Interviewer: How does an antibody grip a surface where acidic and basic side chains sit alongside exposed leucine and tyrosine? That is the problem posed by this site on YfiB, an outer-membrane lipoprotein of Pseudomonas aeruginosa.

The target sequence is: CQTKPPQTGLSAEQIAVLQEQGFELRDEGWEFGMSSKVLFGNNLDRLNPDSRNTLTKIARALLAVDIDKVRLEGHTDNYGDEGYNQKLSERRAESVAAVFREAGMPAANIEVRGLGMSKPVADNKTRAGRSENRRVAIIVPAE

The starting antibody Fv is: VH: QVQLVQSGAEVKKPGASVKVSCKAFGYILTDYGIHWVRQAPGQGLEWVGWISGSSGRTNYAQKFQGRVTMTRDTSISTAYMELSRLRSDDTAVYYCARTSTLVNGGGIWGQGTMVTVSS VL: DIQMTQSPSSVSASVGDRVTIACRASESVEINLNWYQQRPGKAPQLLIYAASYLQSGVPSRFSGSGSGTDFTLTINSLQPEDFATYYCQQYEDESRTFGGGTKLEIK

Predicted structure:
């Protein structure tokens, strides 16, 4: 008698792929962050070819195990105007979203958020901390 | 269209204070930050500080900490910079400049306000 | 504070010339650098943002390049209205320092 409700979490296979790709479990789900310097190099919001290739591989690995829903969050350090930072972070997350759509992830399943400086992960008082805060996070919901 | 209009020239004695205004036209003051930059006669540009559009958070150049206050009155679409304990080397043209969603820094500039400090 | 050094401090050139102006930062500012033009008696105006992005309305004869610590502003085919002083400004850190300026004089 195997009449049971639909699965409400990620399978062991899905979790294994997330771990293999470098995702770590956080409060809002499985998260993988990529620095803005790695993603964009010397561009404001245009991905360099190497980062595009890496993101394509991540998207395909997720799709191969039926993970077809993500949230992409752009983040900045706290230097500069909050409105400018919010818009820049949104454009950066959208550039990543475009790669995920091209890899085949349904557009309706890709959520983009530009969070600007509102959620630091490191100390903005140090150069190293600001560099860590300038990132795009890929989040796969645990639910 | 979008424009920043500053208050007129001021002459002050050493030890006094000056408050320069920057009235915004053609946009909502809280949507963008305002930078203040000064230029002494015959000299280059010097950043004084900044006030955030959305939050009103301020950041001042170290040189001006304790002497400058930047505020805004959103009901009249005006930003202010007040500099206290003036001395002769504060003589300069003071500019306000607005940021934008594309530019971190001064995209649109006011016409400047000459502040002369002399005994 | 990140120090910004501009060179040369002045330059004379003829209409039609190609002029380059350098700006060097004491530590990396990545691409967080603006270029401004200031004509005599006028407020500064933005030319280039994020090291290489041309501000709307600025003639295409202006271009910016560089990243990290070394940046250049280039004016191709100099025009009479380009007589001005040019400033770089970094916005990598809170000091937001300007370079000392480069005065462009037209022969």
């Amino acid at each position: 008698c195997q009449t049971k409700p639909p699965q409400t979490g990620l399978s062991a296979e899905q979790i294994a792929v997330l771990q293999e790709q470098g995702f770590e479990l956080r409060d809002e789900g499985w998260e993988f962050g990529m620095s803005s310097k790695v993603l964009f190099g010397n561009n404001l919001d245009r991905l360099n070819p190497d980062s595009r290739n890496t993101l394509t591989k991540i998207a395909r690995a997720l799709l191969a195990v039926d993970i077809d829903k993500v949230r992409l969050e752009g983040h900045t350090d706290n230097y500069g105007d909050e409105g400018y930072n919010q818009k820049l972070s949104e454009r950066r997350a959208e550039s990543v979203a475009a790669v995920f759509r091209e890899a085949g992830m349904p557009a309706a399943n890709i959520e983009v958020r530009g969070l600007g400086m509102s959620k630091p992960v490191a100390d903005n008082k140090t150069r190293a901390g600001r560099s860590e805060n300038r990132r795009v996070a890929i989040i796969v919901p645990a639910e | 269209q979008v424009q920043l209009v500053q208050s007129g020239a001021e002459v002050k004695k050493p030890g006094a204070s000056v408050k320069v205004s920057c009235k915004a036209f053609g946009y909502i003051l809280t949507d963008y930050g305002i930078h203040w930059v000064r230029q002494a006669p015959g000299q280059g540009l010097e950043w004084v500080g900044w006030i955030s559009g959305s939050s009103g958070r301020t950041n001042y150049a170290q040189k001006f900490q304790g002497r400058v206050t930047m505020t805004r009155d959103t009901s009249i679409s005006t930003a202010y910079m007040e500099l206290s304990r003036l001395r002769s080397d504060d003589t300069a043209v003071y500019y306000c400049a607005r940021t934008s969603t594309l530019v971190n820094g001064g995209g649109i500039w006011g016409q400047g306000t000459m502040v002369t400090v002399s005994s | 504070d990140i120090q910004m050094t501009q060179s040369p401090s002045s330059v004379s050139a003829s209409v039609g010339d190609r002029v380059t102006i350098a700006c060097r930062a004491s530590e990396s500012v990545e691409i967080n650098l603006n270029w401004y033009q200031q004509r005599p008696g006028k407020a500064p105006q933005l030319l280039i943002y994020a090291a290489s992005y041309l501000q709307s309305g600025v003639p295409s004869r202006f271009s910016g390049s560089g990243s990290g610590t070394d940046f250049t502003l280039t004016i191709n085919s100099l025009q009479p209205e380009d007589f001005a002083t040019y400033y770089c400004q970094q916005y990598e850190d809170e000091s937001r320092t300007f370079g000392g300026g480069t005065k462009l004089e037209i022969k």

Designer: Every structure and every shift in binding here comes from computation, not measurement. Numbering is sequential along each chain, and binder residues carry a VH or VL label.

At the start, the VH loops hydrogen-bond to the target's acidic D81 and E82 and reach Y84, K87 and R91 along a helix. VL gathers around target loop residue L44, rests against Y79, and pairs glutamates with R127 and R134.

Interviewer: The first trial combines VH R57K and VL D93E. Would swapping the starting design for this variant improve binding?

Designer: No, it is predicted to be a lateral move. In CDR-H2, VH R57 forms a salt bridge with target E82 and hydrogen-bonds to the backbone of N78 and G80, whereas lysine only grazes N78 and E82. VL position 93 loosens against Y79, and some VL contacts with L44 and R127 go. These losses cost surprisingly little. The start remains the incumbent, our best design so far.

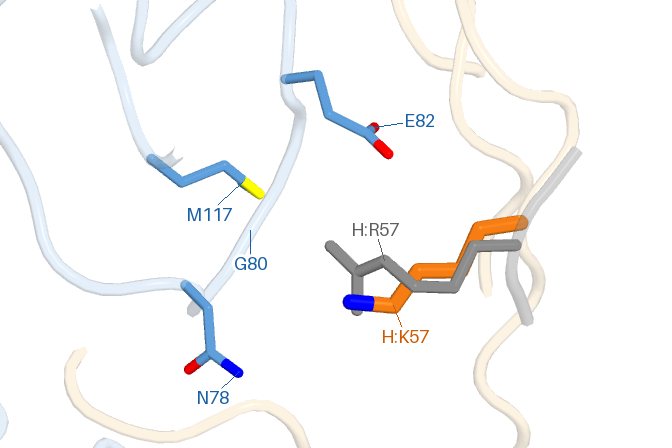
VH R57K near target N78, G80 and E82, with the old side chain gray, the new one orange and target residues blue. Only one of the repeated predictions is pictured each time, with dashes for its possible hydrogen bonds; the text goes by what most predictions agree on, which may be fewer bonds.

Interviewer: True or false: the VL E94M variant and the incumbent bind about equally?

Designer: True, as modelled, so the incumbent stays. Both side chains lie against target Y79 from CDR-L3, suggesting that this contact needs no charge. Hydrogen bonds from VH rearrange around G80, D81 and E82 without net benefit.

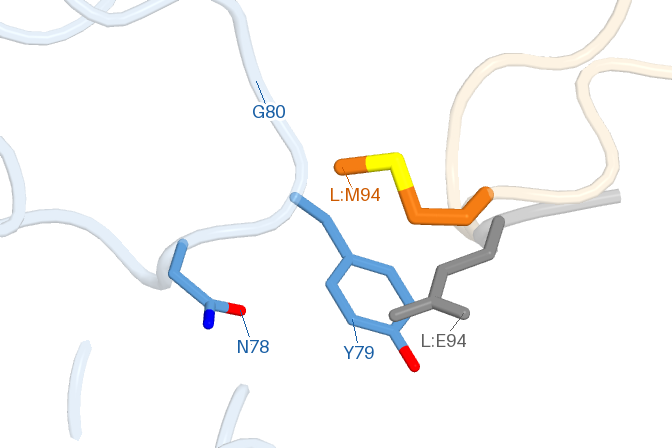
VL E94M beside target N78, Y79 and G80.

Interviewer: Tell me whether VH W50Q with VH N104W leaves the antibody binding better or worse than the incumbent.

Designer: Far worse, by prediction. In the incumbent, VH W50 covers target G80 and D81, and VH N104 in CDR-H3 meets Y84. The variant has no reliable placement, so I cannot separate the effect of removing one large ring from that of adding another.

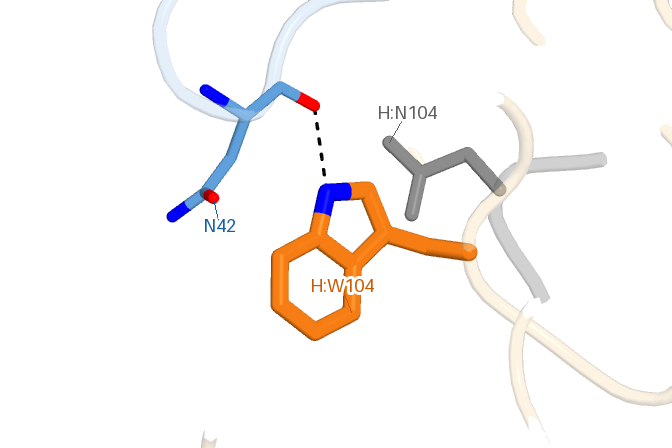
VH N104W near target N42, with the old binder laid onto the new pose.

Interviewer: Would VL Y53W improve on the incumbent?

Designer: No, it is a large predicted setback. This CDR-L2 tyrosine nestles against target L44 and hydrogen-bonds to its backbone. Tryptophan is bulkier and lacks the hydroxyl. Either could matter, but the variant's pose is too uncertain to tell.

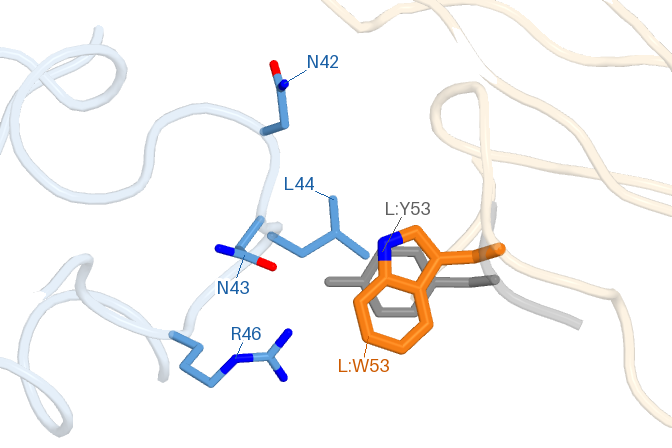
VL Y53W beside target N42, N43 and L44.

Interviewer: Suppose I claim that VL R96L leaves binding about where it is. True or false?

Designer: True, the predictions are about level. The CDR-L3 arginine only brushes target Y79 and G80, and leucine makes no lasting contact. VH L102 gains packing against L44 and R91, while VH R57 loses its bridge to E82 and VH T101 its bond to R91. These may offset each other, and the change is not kept.

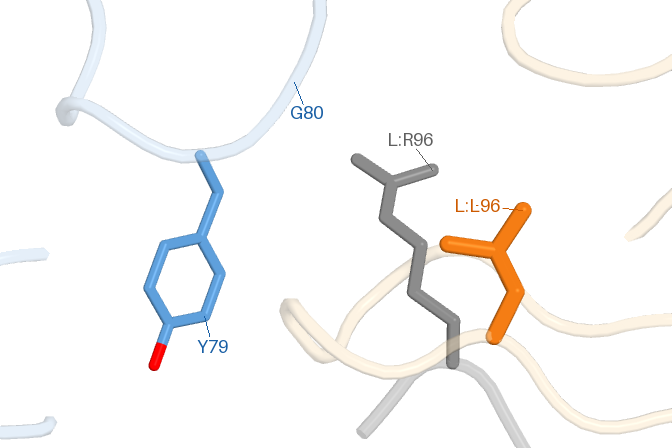
VL R96L near target Y79 and G80.

Interviewer: Tell me whether the VL I31L variant holds the target better or worse than the incumbent does.

Designer: Much worse, as computed. VL I31 in CDR-L1 fits against target N42 and L44, and with leucine no dependable pose emerges. The two are equally large and similarly hydrophobic, so I infer that the position of the branch matters.

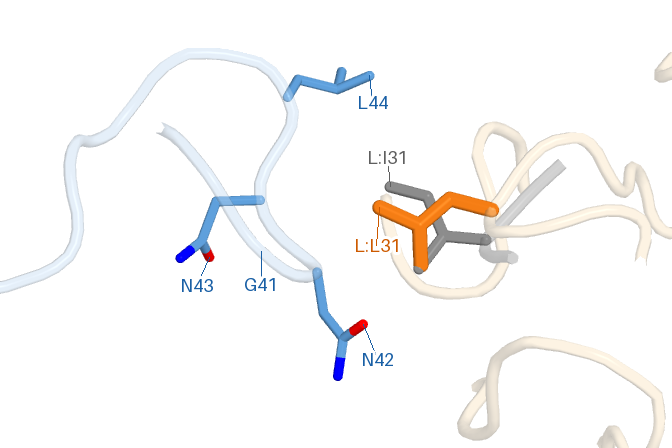
VL I31L beside target N42, N43 and L44.

Interviewer: Would we gain by taking VH T101L together with VH N104M?

Designer: No, the prediction is a severe setback. VH T101 leans on target K87 and bonds through its backbone to R91, while VH N104 touches Y84. Larger, greasier side chains may suit this partly charged helix poorly, but the new contacts are uncertain and neither change is tested alone.

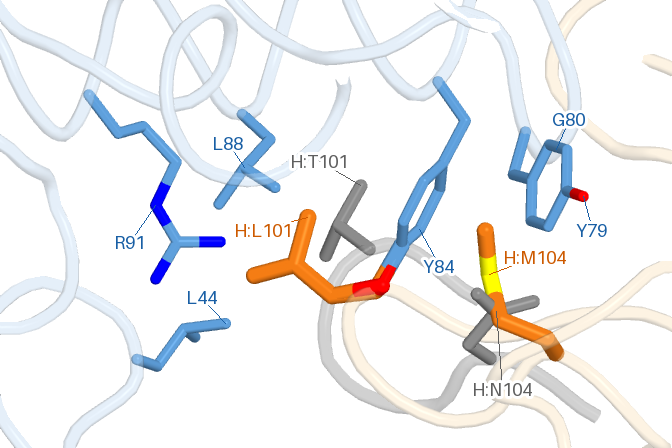
VH T101L and N104M near target Y84, L88 and R91, with the old binder laid onto the new pose.

Interviewer: True or false: a variant with VH L102Y, VL E27D and VL Y53F matches the incumbent?

Designer: False; it is expected to bind far worse. VH L102 only skims target Y84 and R91, VL E27 pairs with R127, and VL Y53 bonds to the L44 backbone. The changes add bulk, shorten an acid and remove a hydroxyl. Without a trustworthy pose, none can be singled out.

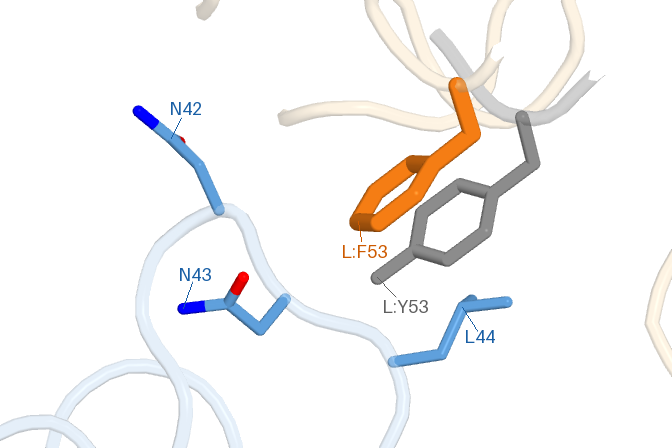
VL Y53F beside target N42, N43 and L44.

Interviewer: Tell me how VH T99G compares, better or worse.

Designer: Far worse in the prediction, with no settled pose. This threonine hardly reaches target D81, so its contacts do not explain the drop. Glycine may leave CDR-H3 too flexible.

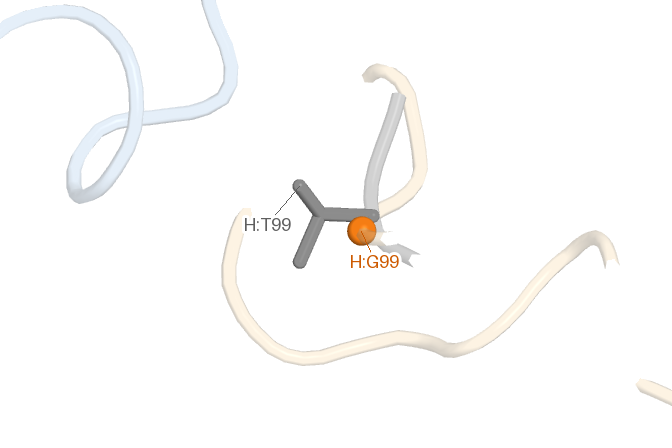
VH T99G, with the old binder laid onto the new pose and no target residue close enough to draw.

Interviewer: Would VH S52G, S54K and T99S together be an improvement?

Designer: Yes, a predicted improvement, and this becomes the incumbent. VH position 52 gives up its hydrogen bond to target E82, but VH K54 and S55 now bond to E82 through their backbones. VH S99 sits more closely against D81, and VH Y32 settles onto D81 and G83, although VH R57 loses its links to G80 and E82. Backbone amides are good partners for a carboxylate, so the loops may cradle this acidic patch better. The credit belongs to the set.

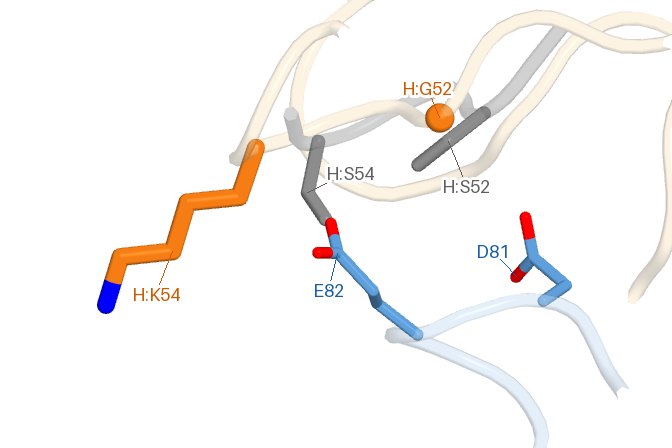
VH S52G and S54K beside target D81 and E82.

Interviewer: My claim is that VH T101E binds about as well as this incumbent. True or false?

Designer: False; it is modelled to bind better and is carried forward. Both residues lie against target K87 and make a backbone hydrogen bond to R91, so the contacts do not explain the gain. An acid near these bases is plausibly favorable, though no salt bridge appears.

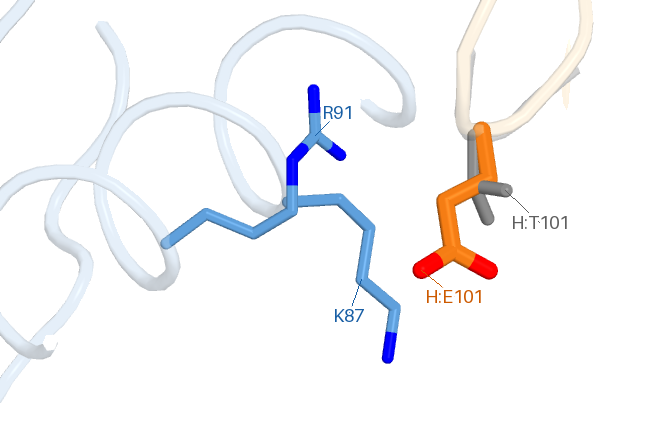
VH T101E beside target K87 and R91.

Interviewer: Better or worse with VH D31K and VH S100G?

Designer: Probably worse, by prediction, so the incumbent holds. Both positions stay at the fringe, near target G83 and Y84 respectively. VH E101 gains a salt bridge to K87 but loses its backbone bond to R91, and contacts around D81 and E82 reshuffle. A new salt bridge need not mean a better interface.

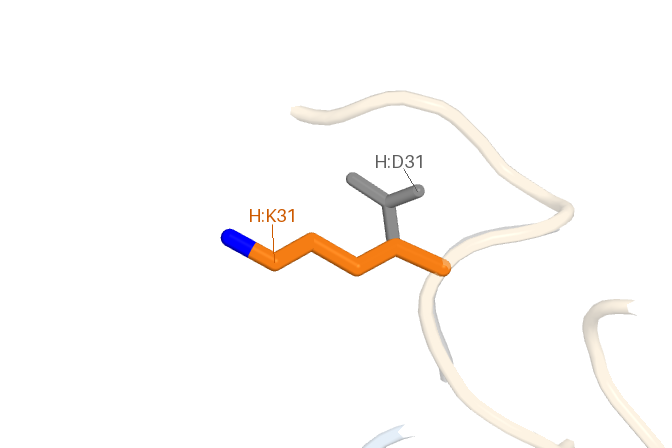
VH D31K, with no target residue close enough to draw.

Interviewer: Would trading the incumbent for the variant with VH I28T and VL E30D help?

Designer: Yes, the computed improvement is slight, and both changes are kept. VH position 28 has no stable target contact either way. In CDR-L1, VL E30 pairs with target R134, whereas the shorter aspartate pairs with K37. That switch may account for the gain, but it is not isolated.

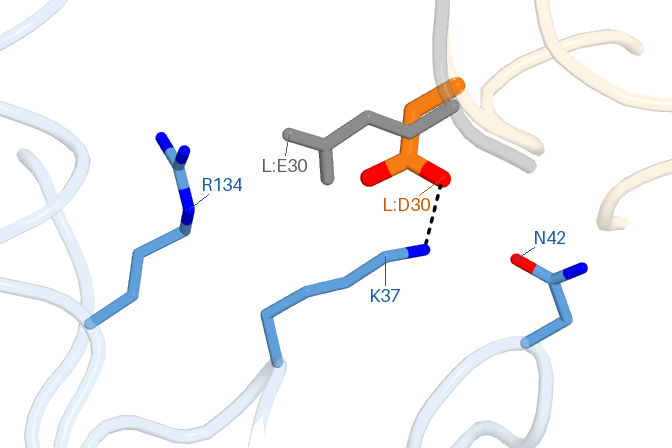
VL E30D with target K37, N42 and R134.

Interviewer: True or false: VH D31K with VH E101S binds about as well as the incumbent?

Designer: True, according to the predictions, and neither is adopted. VH K31 stays peripheral, and VH S101 preserves the packing against target K87 and the backbone bond to R91. VL I31 gains contact with N43, while VL E92 loses the bridge it by now makes to R127. Unless the lysine compensates, charge at VH 101 looks dispensable, which weakens a purely electrostatic reading of the glutamate's gain.

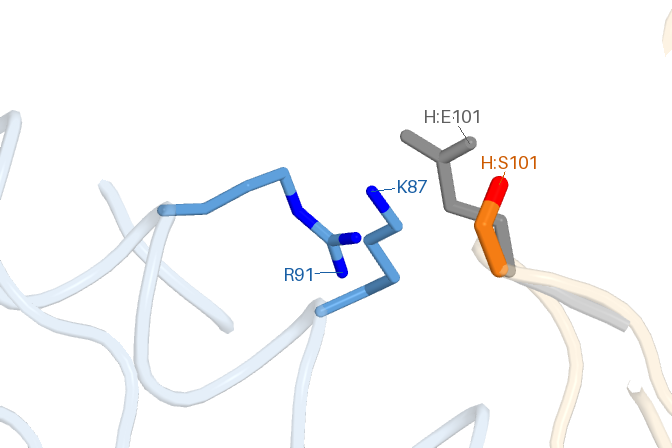
VH E101S beside target K87 and R91.

Interviewer: Tell me whether VH L29F plus VL R96P binds better or worse.

Designer: Slightly better, as modelled, making it the incumbent. Neither new residue holds a target contact, and the old arginine only grazes G80 and D81. Elsewhere, VH L102 meets R91, VH N104 bonds to the D81 backbone and VL D93 meets Y79, while VH W50 eases off G80 and D81. The effect may be indirect, through loop shape.

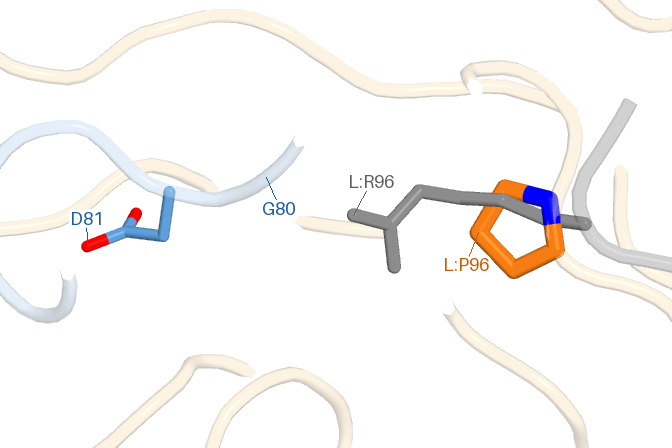
VL R96P near target G80 and D81.

Interviewer: Would VH W50R, VH L102S and VL E94F together improve matters?

Designer: No, they are a predicted setback and are dropped. VH position 50 remains marginal at target G80 and D81. VL F94 reaches N78 as well as Y79, but VH S102 loses leucine's packing against R91, and VH Y32 slips off D81. Those losses may outweigh the added aromatic contact.

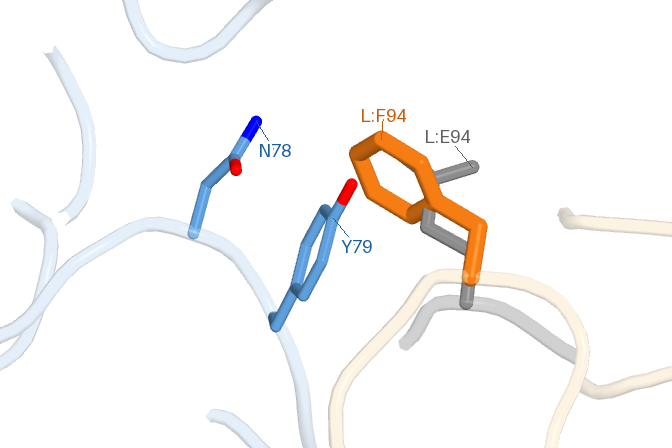
VL E94F beside target N78 and Y79.

Interviewer: I claim that VL S95A and the incumbent bind about equally. True or false?

Designer: False; it is predicted to bind slightly better and is kept. Neither serine nor alanine at this CDR-L3 position steadily touches the target, and VH N104 loses its bond to the D81 backbone. The contacts leave this gain unexplained.

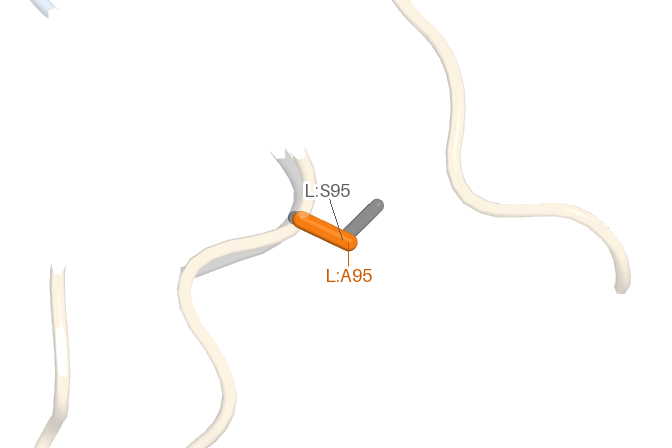
VL S95A, with no target residue close enough to draw.

Interviewer: Which design comes out best overall?

Designer: The one carrying VH I28T, L29F, S52G, S54K, T99S and T101E, with VL E30D, S95A and R96P. It is predicted to bind far better than the start, with a confidently modelled interface.

Its sequence is: VH: QVQLVQSGAEVKKPGASVKVSCKAFGYTFTDYGIHWVRQAPGQGLEWVGWIGGKSGRTNYAQKFQGRVTMTRDTSISTAYMELSRLRSDDTAVYYCARSSELVNGGGIWGQGTMVTVSS VL: DIQMTQSPSSVSASVGDRVTIACRASESVDINLNWYQQRPGKAPQLLIYAASYLQSGVPSRFSGSGSGTDFTLTINSLQPEDFATYYCQQYEDEAPTFGGGTKLEIK

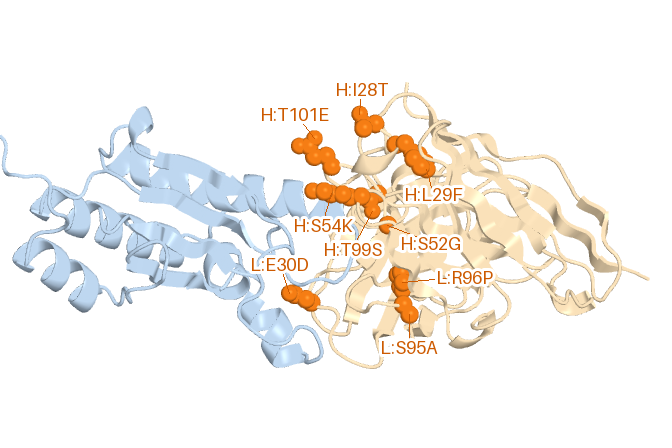
The whole final complex, with the target pale blue, the binder pale orange and side chains that differ from the start as orange spheres.

Interviewer: What does this target want from a binder?

Designer: The predictions favor backbone hydrogen bonds to target D81 and E82 from VH G33, K54 and S55, supported by the VH S55 hydroxyl and packing from VH Y32 and S99. Along the helix, they favor glutamate at VH 101 against K87 and R91, though serine seems tolerated, with leucine at VH 102 against R91 and asparagine at VH 104 against Y84.

Around target L44, they favor the close hydrophobic fit of VL I31, Y49, A50 and Y53, with that last tyrosine's hydrogen bond. Acids at VL 27 and 92 meet R127, and aspartate at VL 30 meets K37. At VL 94, either glutamate or methionine serves against Y79.

They argue against leucine at VL 31, tryptophan at VL 53 and glycine at VH 99, each very costly alone. Large hydrophobic residues at VH 104 are also suspect, although that evidence comes only from combined changes.